# Editing a minibinder against Immunity protein 50

Target, Immunity protein 50 from Bacteroidota (possibly a single domain): MKAIKSIEKIKDIYSAWKPSDMAFIKAVEWSINNLVIIFYCQVRNCVVEWPDMSKDFFEISITFKNVANLKLDINGIGLHQISGFDILDISDDGLERFNFQIEDYENDSVNFICQEIEVNEVSNSLKIKVG

Starting design, an 88-residue minibinder: GLSEKAILKMLRHLARHIKEGDALTKREVSVLVDNPEYASKIMAGQGDAIKRWLEKYPELPEEEREKVRKVGEAAEERRKIYERLFGQ

Modelled complex:
């Protein structure tokens, strides 16, 4: 799999992190073919409902560089929950300059391809209030 | 309603997560065990990965553990049938 730049910023705090631990989209910024998404992230759990609003999250900012075929279905008001966020390596698919496919395998709320992924920042643990 | 294509796509992602030892959500476990024929087909030959996953997540309730175990058994049975018929 092609490397995600600065992934150690996440893994130093949360070594078992996977893309599917992203629970909410907090913010989206589009600038000159670059897409910045700020997520709230929480460890998945198979026993109780996930995400659990009574527990802490990490805020993670990621830049996706040279984005194409962007589709976002974000319903505008409040936090957008994403349940199946995934990053797939497509570098072997014959598309020059595109190495990653980003998708939501449960709700199809995001879908795009990009060349490079870089982690910007990871917050300390925090609680989210809705309302 | 999810289409067959959507269910298979979702199960392929869940199968990869199991193989990698990732935690699944309660909802994702339900999708796996509610679609045992599709799951056992996708996971044919991955019975050991399912067993390791169950050992890594002992907190999964026994009712759900038994259902996941049955998917693993069906996946191994599919592998044995394929091996007998096709040499693999």
């Amino acid at each position: 799999m092609k490397a995600i730049k600065s992934i150690e910023k996440i893994k130093d705090i949360y070594s078992a992190w996977k893309p599917s631990d992203m629970a909410f989209i907090k913010a989206v910024e589009w600038s000159i073919n670059n897409l910045v998404i700020i997520f709230y992230c929480q460890v998945r759990n198979c026993v109780v409902e996930w995400p659990d609003m009574s527990k802490d999250f990490f805020e993670i900012s990621i830049t996706f560089k040279n984005v194409a075929n962007l589709k976002l279905d974000i319903n505008g008001i409040g936090l957008h929950q994403i349940s199946g966020f995934d990053i797939l390596d497509i570098s072997d698919d014959g598309l020059e300059r595109f190495n990653f496919q980003i998708e939501d395998y449960e709700n199809d709320s995001v879908n795009f391809i990009c060349q490079e992924i870089e982690v910007n920042e990871v917050s300390n643990s925090l609680k989210i209030k809705v309302g | 309603g999810l289409s067959e294509k959507a269910i298979l796509k979702m199960l392929r992602h869940l199968a990869r997560h199991i193989k990698e030892g990732d935690a699944l959500t309660k909802r994702e476990v339900s999708v796996l065990v509610d679609n045992p024929e599709y799951a056992s087909k996708i996971m044919a030959g991955q019975g050991d990965a399912i067993k390791r996953w169950l050992e890594k997540y002992p907190e999964l309730p026994e009712e759900e553990r038994e259902k996941v175990r049955k998917v693993g058994e069906a996946a191994e049975e599919r592998r044995k049938i394929y091996e007998r018929l096709f040499g693999q």

The site includes an acidic stretch of the target (D86, E103, E106) around L88 and Y105, met mainly by the binder's first helix. Target loops carrying K18, R44, C46, V47 and W50 mostly meet the binder's loops. All structures and binding outcomes here are predictions, with no measured affinities behind them.

Each step edits the incumbent, the best design so far. Below, residues belong to the binder unless marked as the target's.

## Step 1: M10Q and L24E

Q: What follows from making helix 1's M10 and loop residue L24 polar?

A: Predicted affinity decreases sharply. M10 lay against target E106 and L24 grazed target C46, but the variant cannot be reliably placed. Lost hydrophobic character at either position may be responsible.

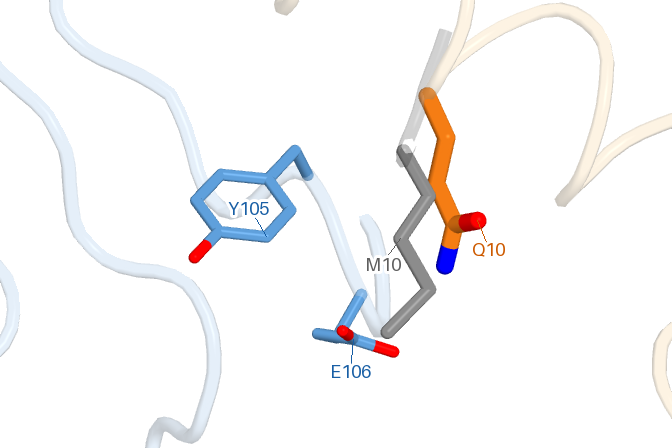
M10Q beside target Y105 and E106, with the old side chain gray, the new one orange and target residues blue. Dashes in these pictures mark polar contacts in a single prediction; the text counts only contacts that most of the models share.

## Step 2: H13Y and V29Y

Q: How do tyrosines fare in helices 1 and 2?

A: The design ranks worse, and its placement is uncertain. H13 hydrogen-bonded to target D86 and E103, an arrangement the longer tyrosine may not reproduce. V29 had no lasting target contact.

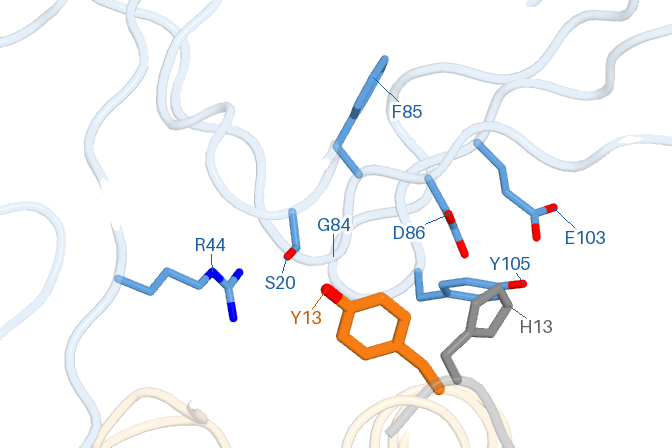
H13Y among target D86, E103 and Y105.

## Step 3: L24M and E28M

Q: What do methionines do at loop position 24 and helix 2 position 28?

A: Computed binding goes down, leaving no dependable pose. E28 formed a salt bridge with target R44 and a hydrogen bond with target Y105, roles poorly suited to methionine.

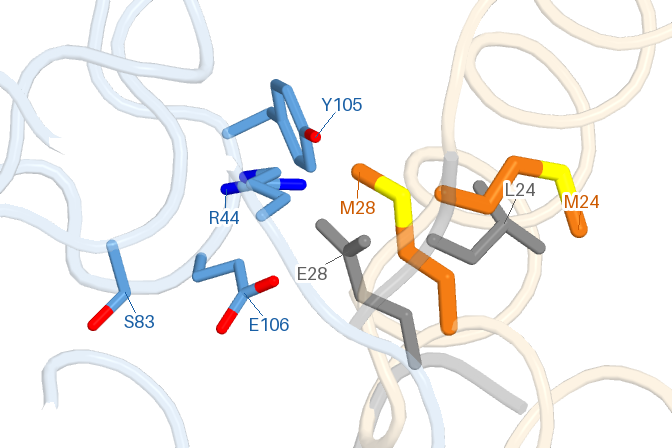
E28M and L24M overlaid on the incumbent's pose, near target R44 and Y105.

## Step 4: K9R and K26D

Q: What if a helix 1 lysine becomes arginine and a helix 2 lysine becomes aspartate?

A: The pair is predicted to weaken binding greatly. K9 paired with target E103, while K26 skimmed target V47 and V48. The new contacts are unresolved, though added negative charge may suit this acidic site poorly.

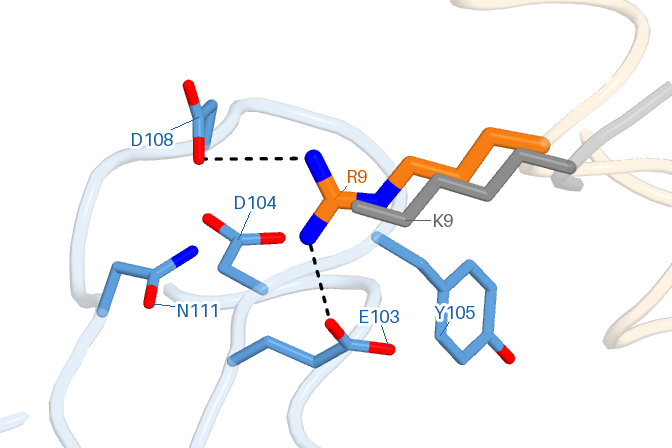
K9R near target E103, D104 and Y105.

## Step 5: R16Y and L60F

Q: How are aromatic rings received at helix 1 position 16 and loop position 60?

A: Predicted affinity decreases. Tyrosine cannot keep R16's salt bridge to target D86, and phenylalanine enlarges a residue that only brushed target V47. No trustworthy pose emerges.

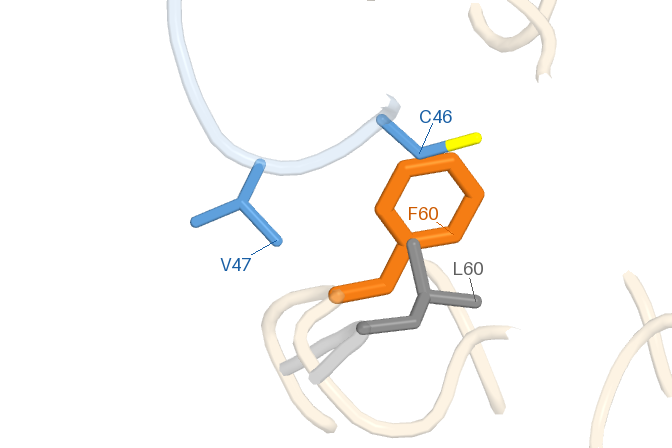
L60F beside target C46 and V47.

## Step 6: R16F and E28L

Q: What comes of turning these charged helix residues hydrophobic?

A: This variant ranks worse and lacks a settled placement. The edits remove the charges that paired with target D86 and R44, and either loss could matter.

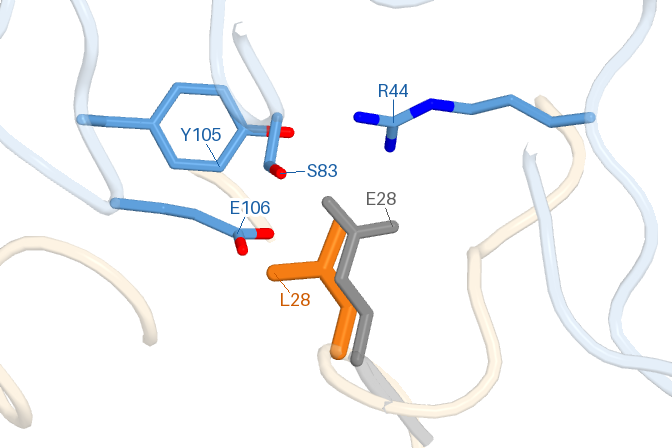
E28L overlaid on the incumbent's pose, near target R44 and Y105.

## Step 7: H13E and L24I

Q: How does glutamate in helix 1 fare alongside isoleucine in the following loop?

A: Computed binding goes down steeply. H13 sat by target D86 and E103, which would probably repel glutamate; L24 made only marginal contact. The variant's own geometry is uncertain.

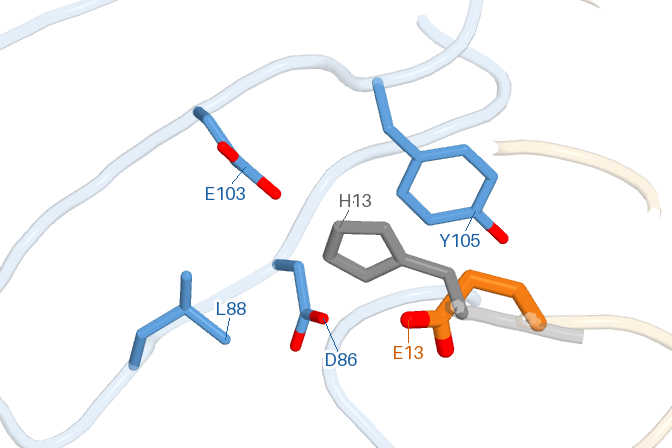
H13E among target D86, L88, E103 and Y105.

## Step 8: M10K and K26S

Q: What happens when helix 1 gains a lysine and helix 2 loses one?

A: Predicted affinity is about unchanged, so neither edit is kept. K10 retains M10's contact with target E106, adds a salt bridge to it and reaches target Y105. S26, like K26, stays peripheral. A new charge pair need not bring a net gain.

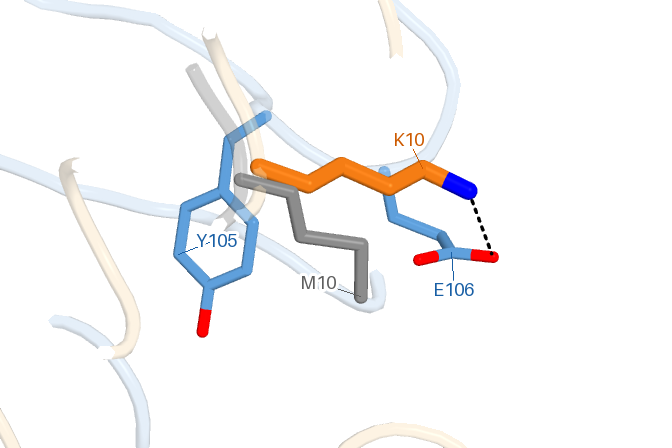
M10K beside target Y105 and E106.

## Step 9: L24F and R27E

Q: What do a larger loop residue and a charge reversal in helix 2 bring?

A: They are predicted to weaken binding, with no clear pose. R27 formed a salt bridge with target E106, so glutamate may turn attraction into repulsion. L24F's share is unknown.

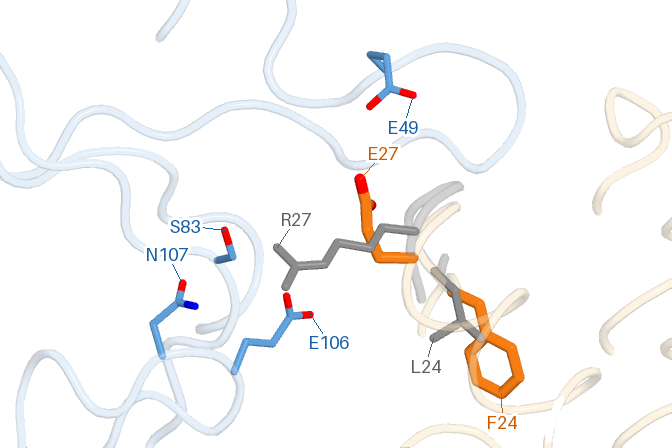
R27E and L24F overlaid on the incumbent's pose, with target E49, E106 and N107.

## Step 10: E20D and I81L

Q: What results from conservative edits in helices 1 and 5?

A: The ranking holds about level, and the incumbent stays. The shorter D20 loses E20's salt bridge to target K18, suggesting that pairing is dispensable. Position 81 has no steady target contact before or after.

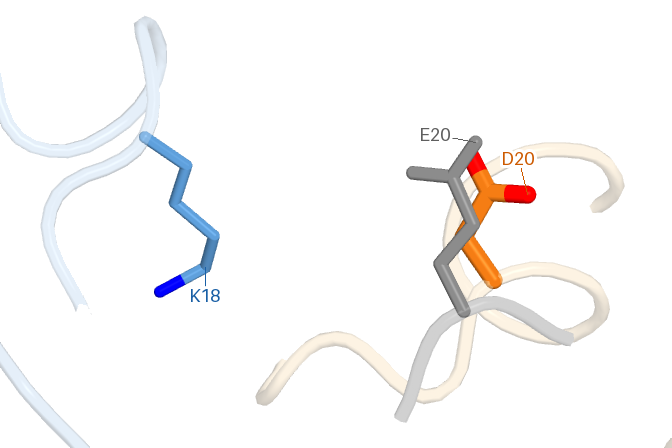
E20D near target K18.

## Step 11: K9E and E59L

Q: What if helix 1 gains an acid while a loop loses one?

A: The design ranks far worse and cannot be placed with confidence. Glutamate may repel target E103, K9's former partner, although replacing E59, which rested on target C46 and V47, could also contribute.

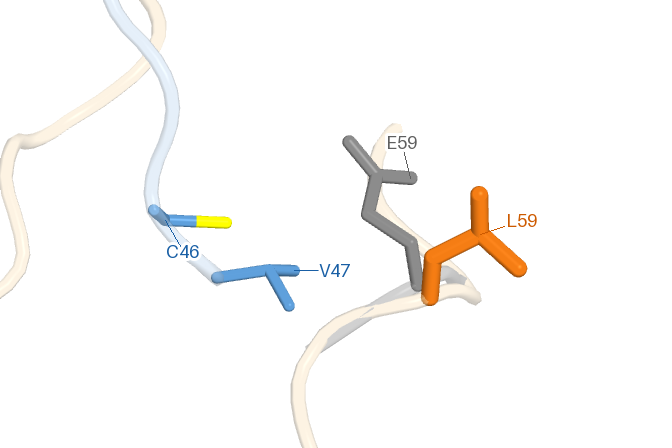
E59L overlaid on the incumbent's pose, beside target C46 and V47.

## Step 12: A23R and E64Y

Q: How do a loop arginine and a helix 5 tyrosine fare?

A: Predicted affinity increases greatly, and both edits enter the new incumbent. A23 touched only target R44. R23 lies against target A16, V43 and R44, hydrogen-bonds to the backbones of target A16 and R44, and forms a salt bridge with target D21. Nearby, H17 switches its hydrogen bond from target Y105 to target D86, and E20 lets go of target K18.

Position 64 stays out of steady contact, so arginine's reach and hydrogen-bond donors are the likelier explanation, though neither edit is tested alone.

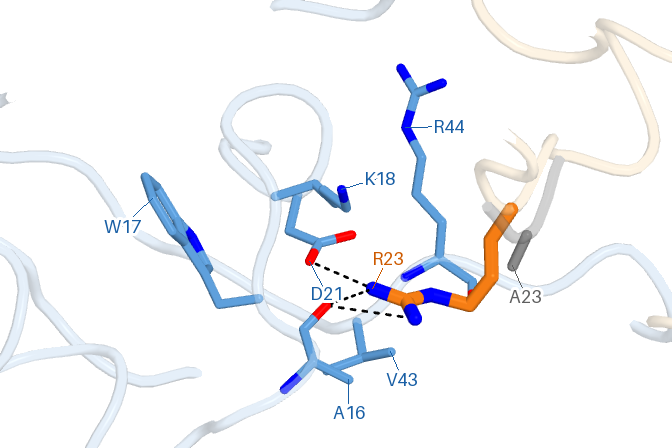
A23R among target A16, D21, V43 and R44.

## Step 13: K9L and E28G

Q: What follows from leucine in helix 1 and glycine in helix 2?

A: Computed binding goes far down, and the pose becomes unreliable. Neither replacement can keep the old salt bridges, K9 to target E103 and E28 to target R44. Glycine may also loosen its helix.

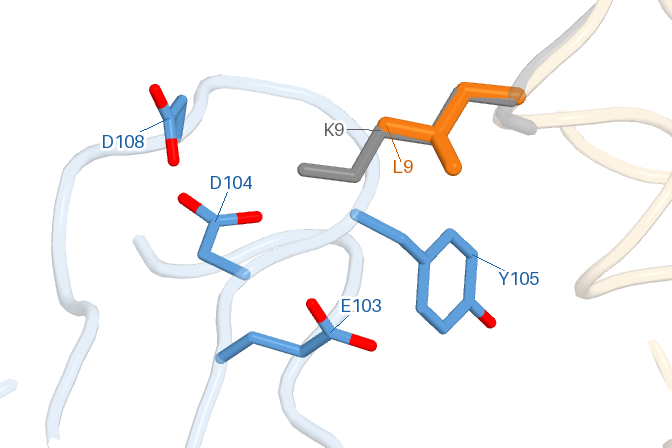
K9L overlaid on the incumbent's pose, near target E103 and Y105.

## Step 14: L14A and L60F

Q: What if a helix 1 leucine shrinks while a loop leucine grows?

A: The variant ranks much worse, with its contacts undetermined. L60 rested on target C46, where a ring may fit poorly. L14 only grazed target Y105, but might support the binder's fold.

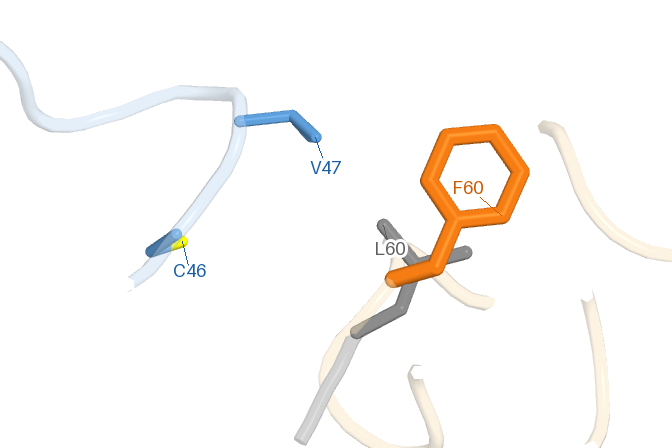
L60F near target C46 and V47.

## Step 15: L24I and L60A

Q: How does the design respond to reshaping one loop leucine and trimming another?

A: Predicted affinity decreases. Position 24's backbone hydrogen bond and position 60's packing both move from target C46 to target V47, and H17 loses its hydrogen bond to target D86. The loops may be settling into a less favorable fit.

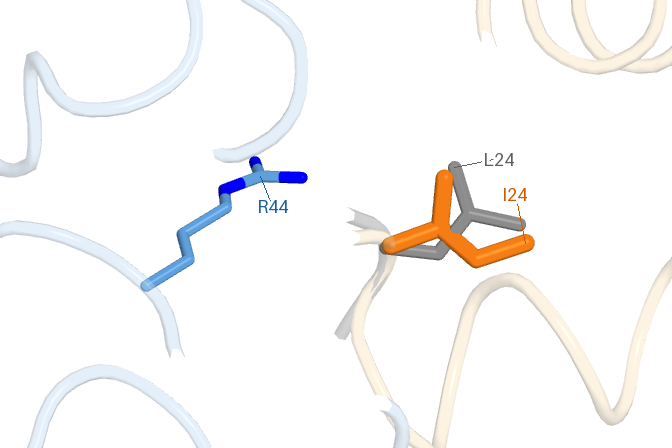
L24I near target R44.

## Step 16: K9I and R23E

Q: What comes of isoleucine in helix 1 and glutamate in the following loop?

A: They are predicted to weaken binding severely, and no firm pose remains. Both remove positive charges that paired with target acids, E103 and D21 respectively. Glutamate also cannot donate R23's hydrogen bonds to the target backbone.

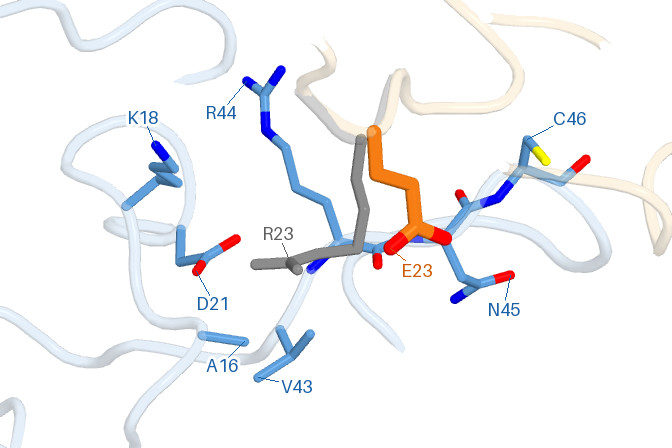
R23E overlaid on the incumbent's pose, among target A16, D21 and R44.

## Step 17: H13L and D22Q

Q: What do a helix 1 leucine and a loop glutamine change?

A: Computed binding goes down sharply. The binder shifts: L13 still meets target Y105 and now touches target G84, but lacks histidine's hydrogen bond to target E103. Q22 stays against target K18 without D22's salt bridge. The lost polar contacts may have held the binder in register.

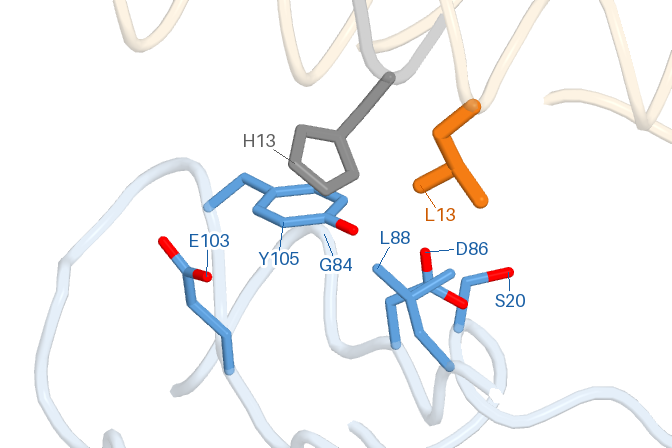
H13L among target G84, D86, E103 and Y105.

## Step 18: K9R and D22W

Q: How does arginine in helix 1 fare with tryptophan in the following loop?

A: The design ranks better and becomes the incumbent, keeping both edits. R9 stays against target Y105, trading the salt bridge with target E103 for hydrogen bonds to the backbones of target Y105 and E106. W22 gives up the charge pair with target K18 but spreads across target K18, P19 and S20. Meanwhile, R23 loses target A16 and D21.

Either edit could supply the gain. K9R also appears in step 4, so that loss may reflect K26D or the different surrounding sequence.

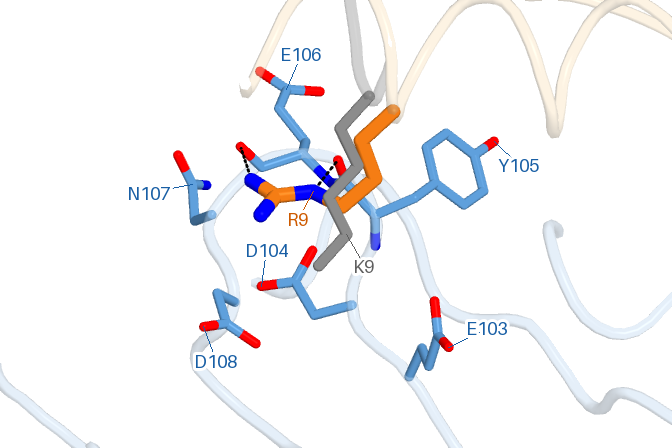
K9R near target E103, Y105 and E106.

## Step 19: L14A and L60I

Q: What happens with alanine in helix 1 and isoleucine at loop position 60?

A: Predicted affinity decreases greatly. I60 preserves contact with target C46, while A14 loses a faint touch on target Y105. Small contact gains and losses elsewhere do not clearly explain the drop. Step 14 shares L14A, hinting at a structural role for L14, but both variants also alter L60.

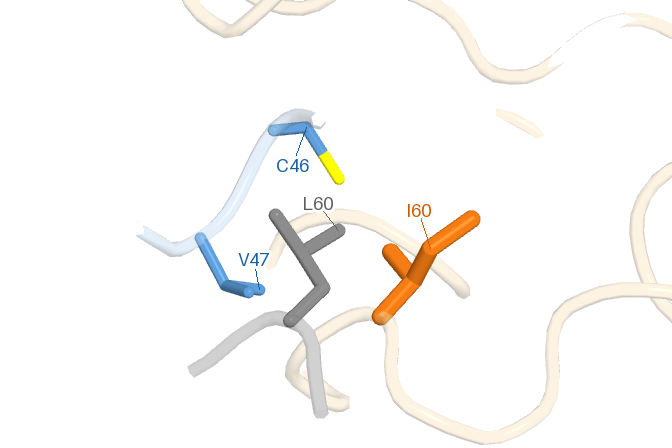
L60I beside target C46 and V47.

## The overall best design

The step 18 design, carrying K9R, D22W, A23R and E64Y, ranks far better than the start and has a confidently predicted interface.

Its sequence: GLSEKAILRMLRHLARHIKEGWRLTKREVSVLVDNPEYASKIMAGQGDAIKRWLEKYPELPEEYREKVRKVGEAAEERRKIYERLFGQ

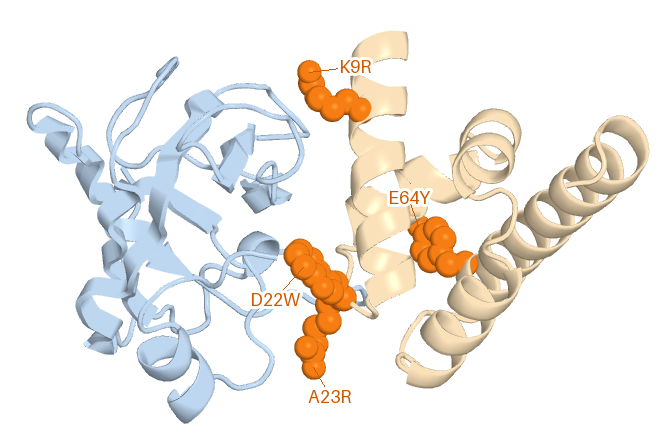
The whole final complex, with the target pale blue, the binder pale orange and side chains that differ from the start as orange spheres.

## What this target wants

Along the target's acidic stretch, the predictions favor positive charges and hydrogen-bond donors: R9 at the backbone of target Y105 and E106, H13 at target D86 and E103, R16 and H17 at target D86, and R27 at target E106. Methionine at position 10 covers target Y105 and E106, and lysine appears tolerated there.

At the target's loops, they favor a broad aromatic at position 22, arginine at 23, and an acid at 28 to pair with target R44. They also favor keeping leucine at 24 and 60, beside target C46, and at 14 within helix 1.

The predictions disfavor acids at 9, 13, 23, 26 and 27, replacing H13, and removing the charge at 9, 16 or 28. Because every edit comes paired with another, these single-position preferences remain inferences.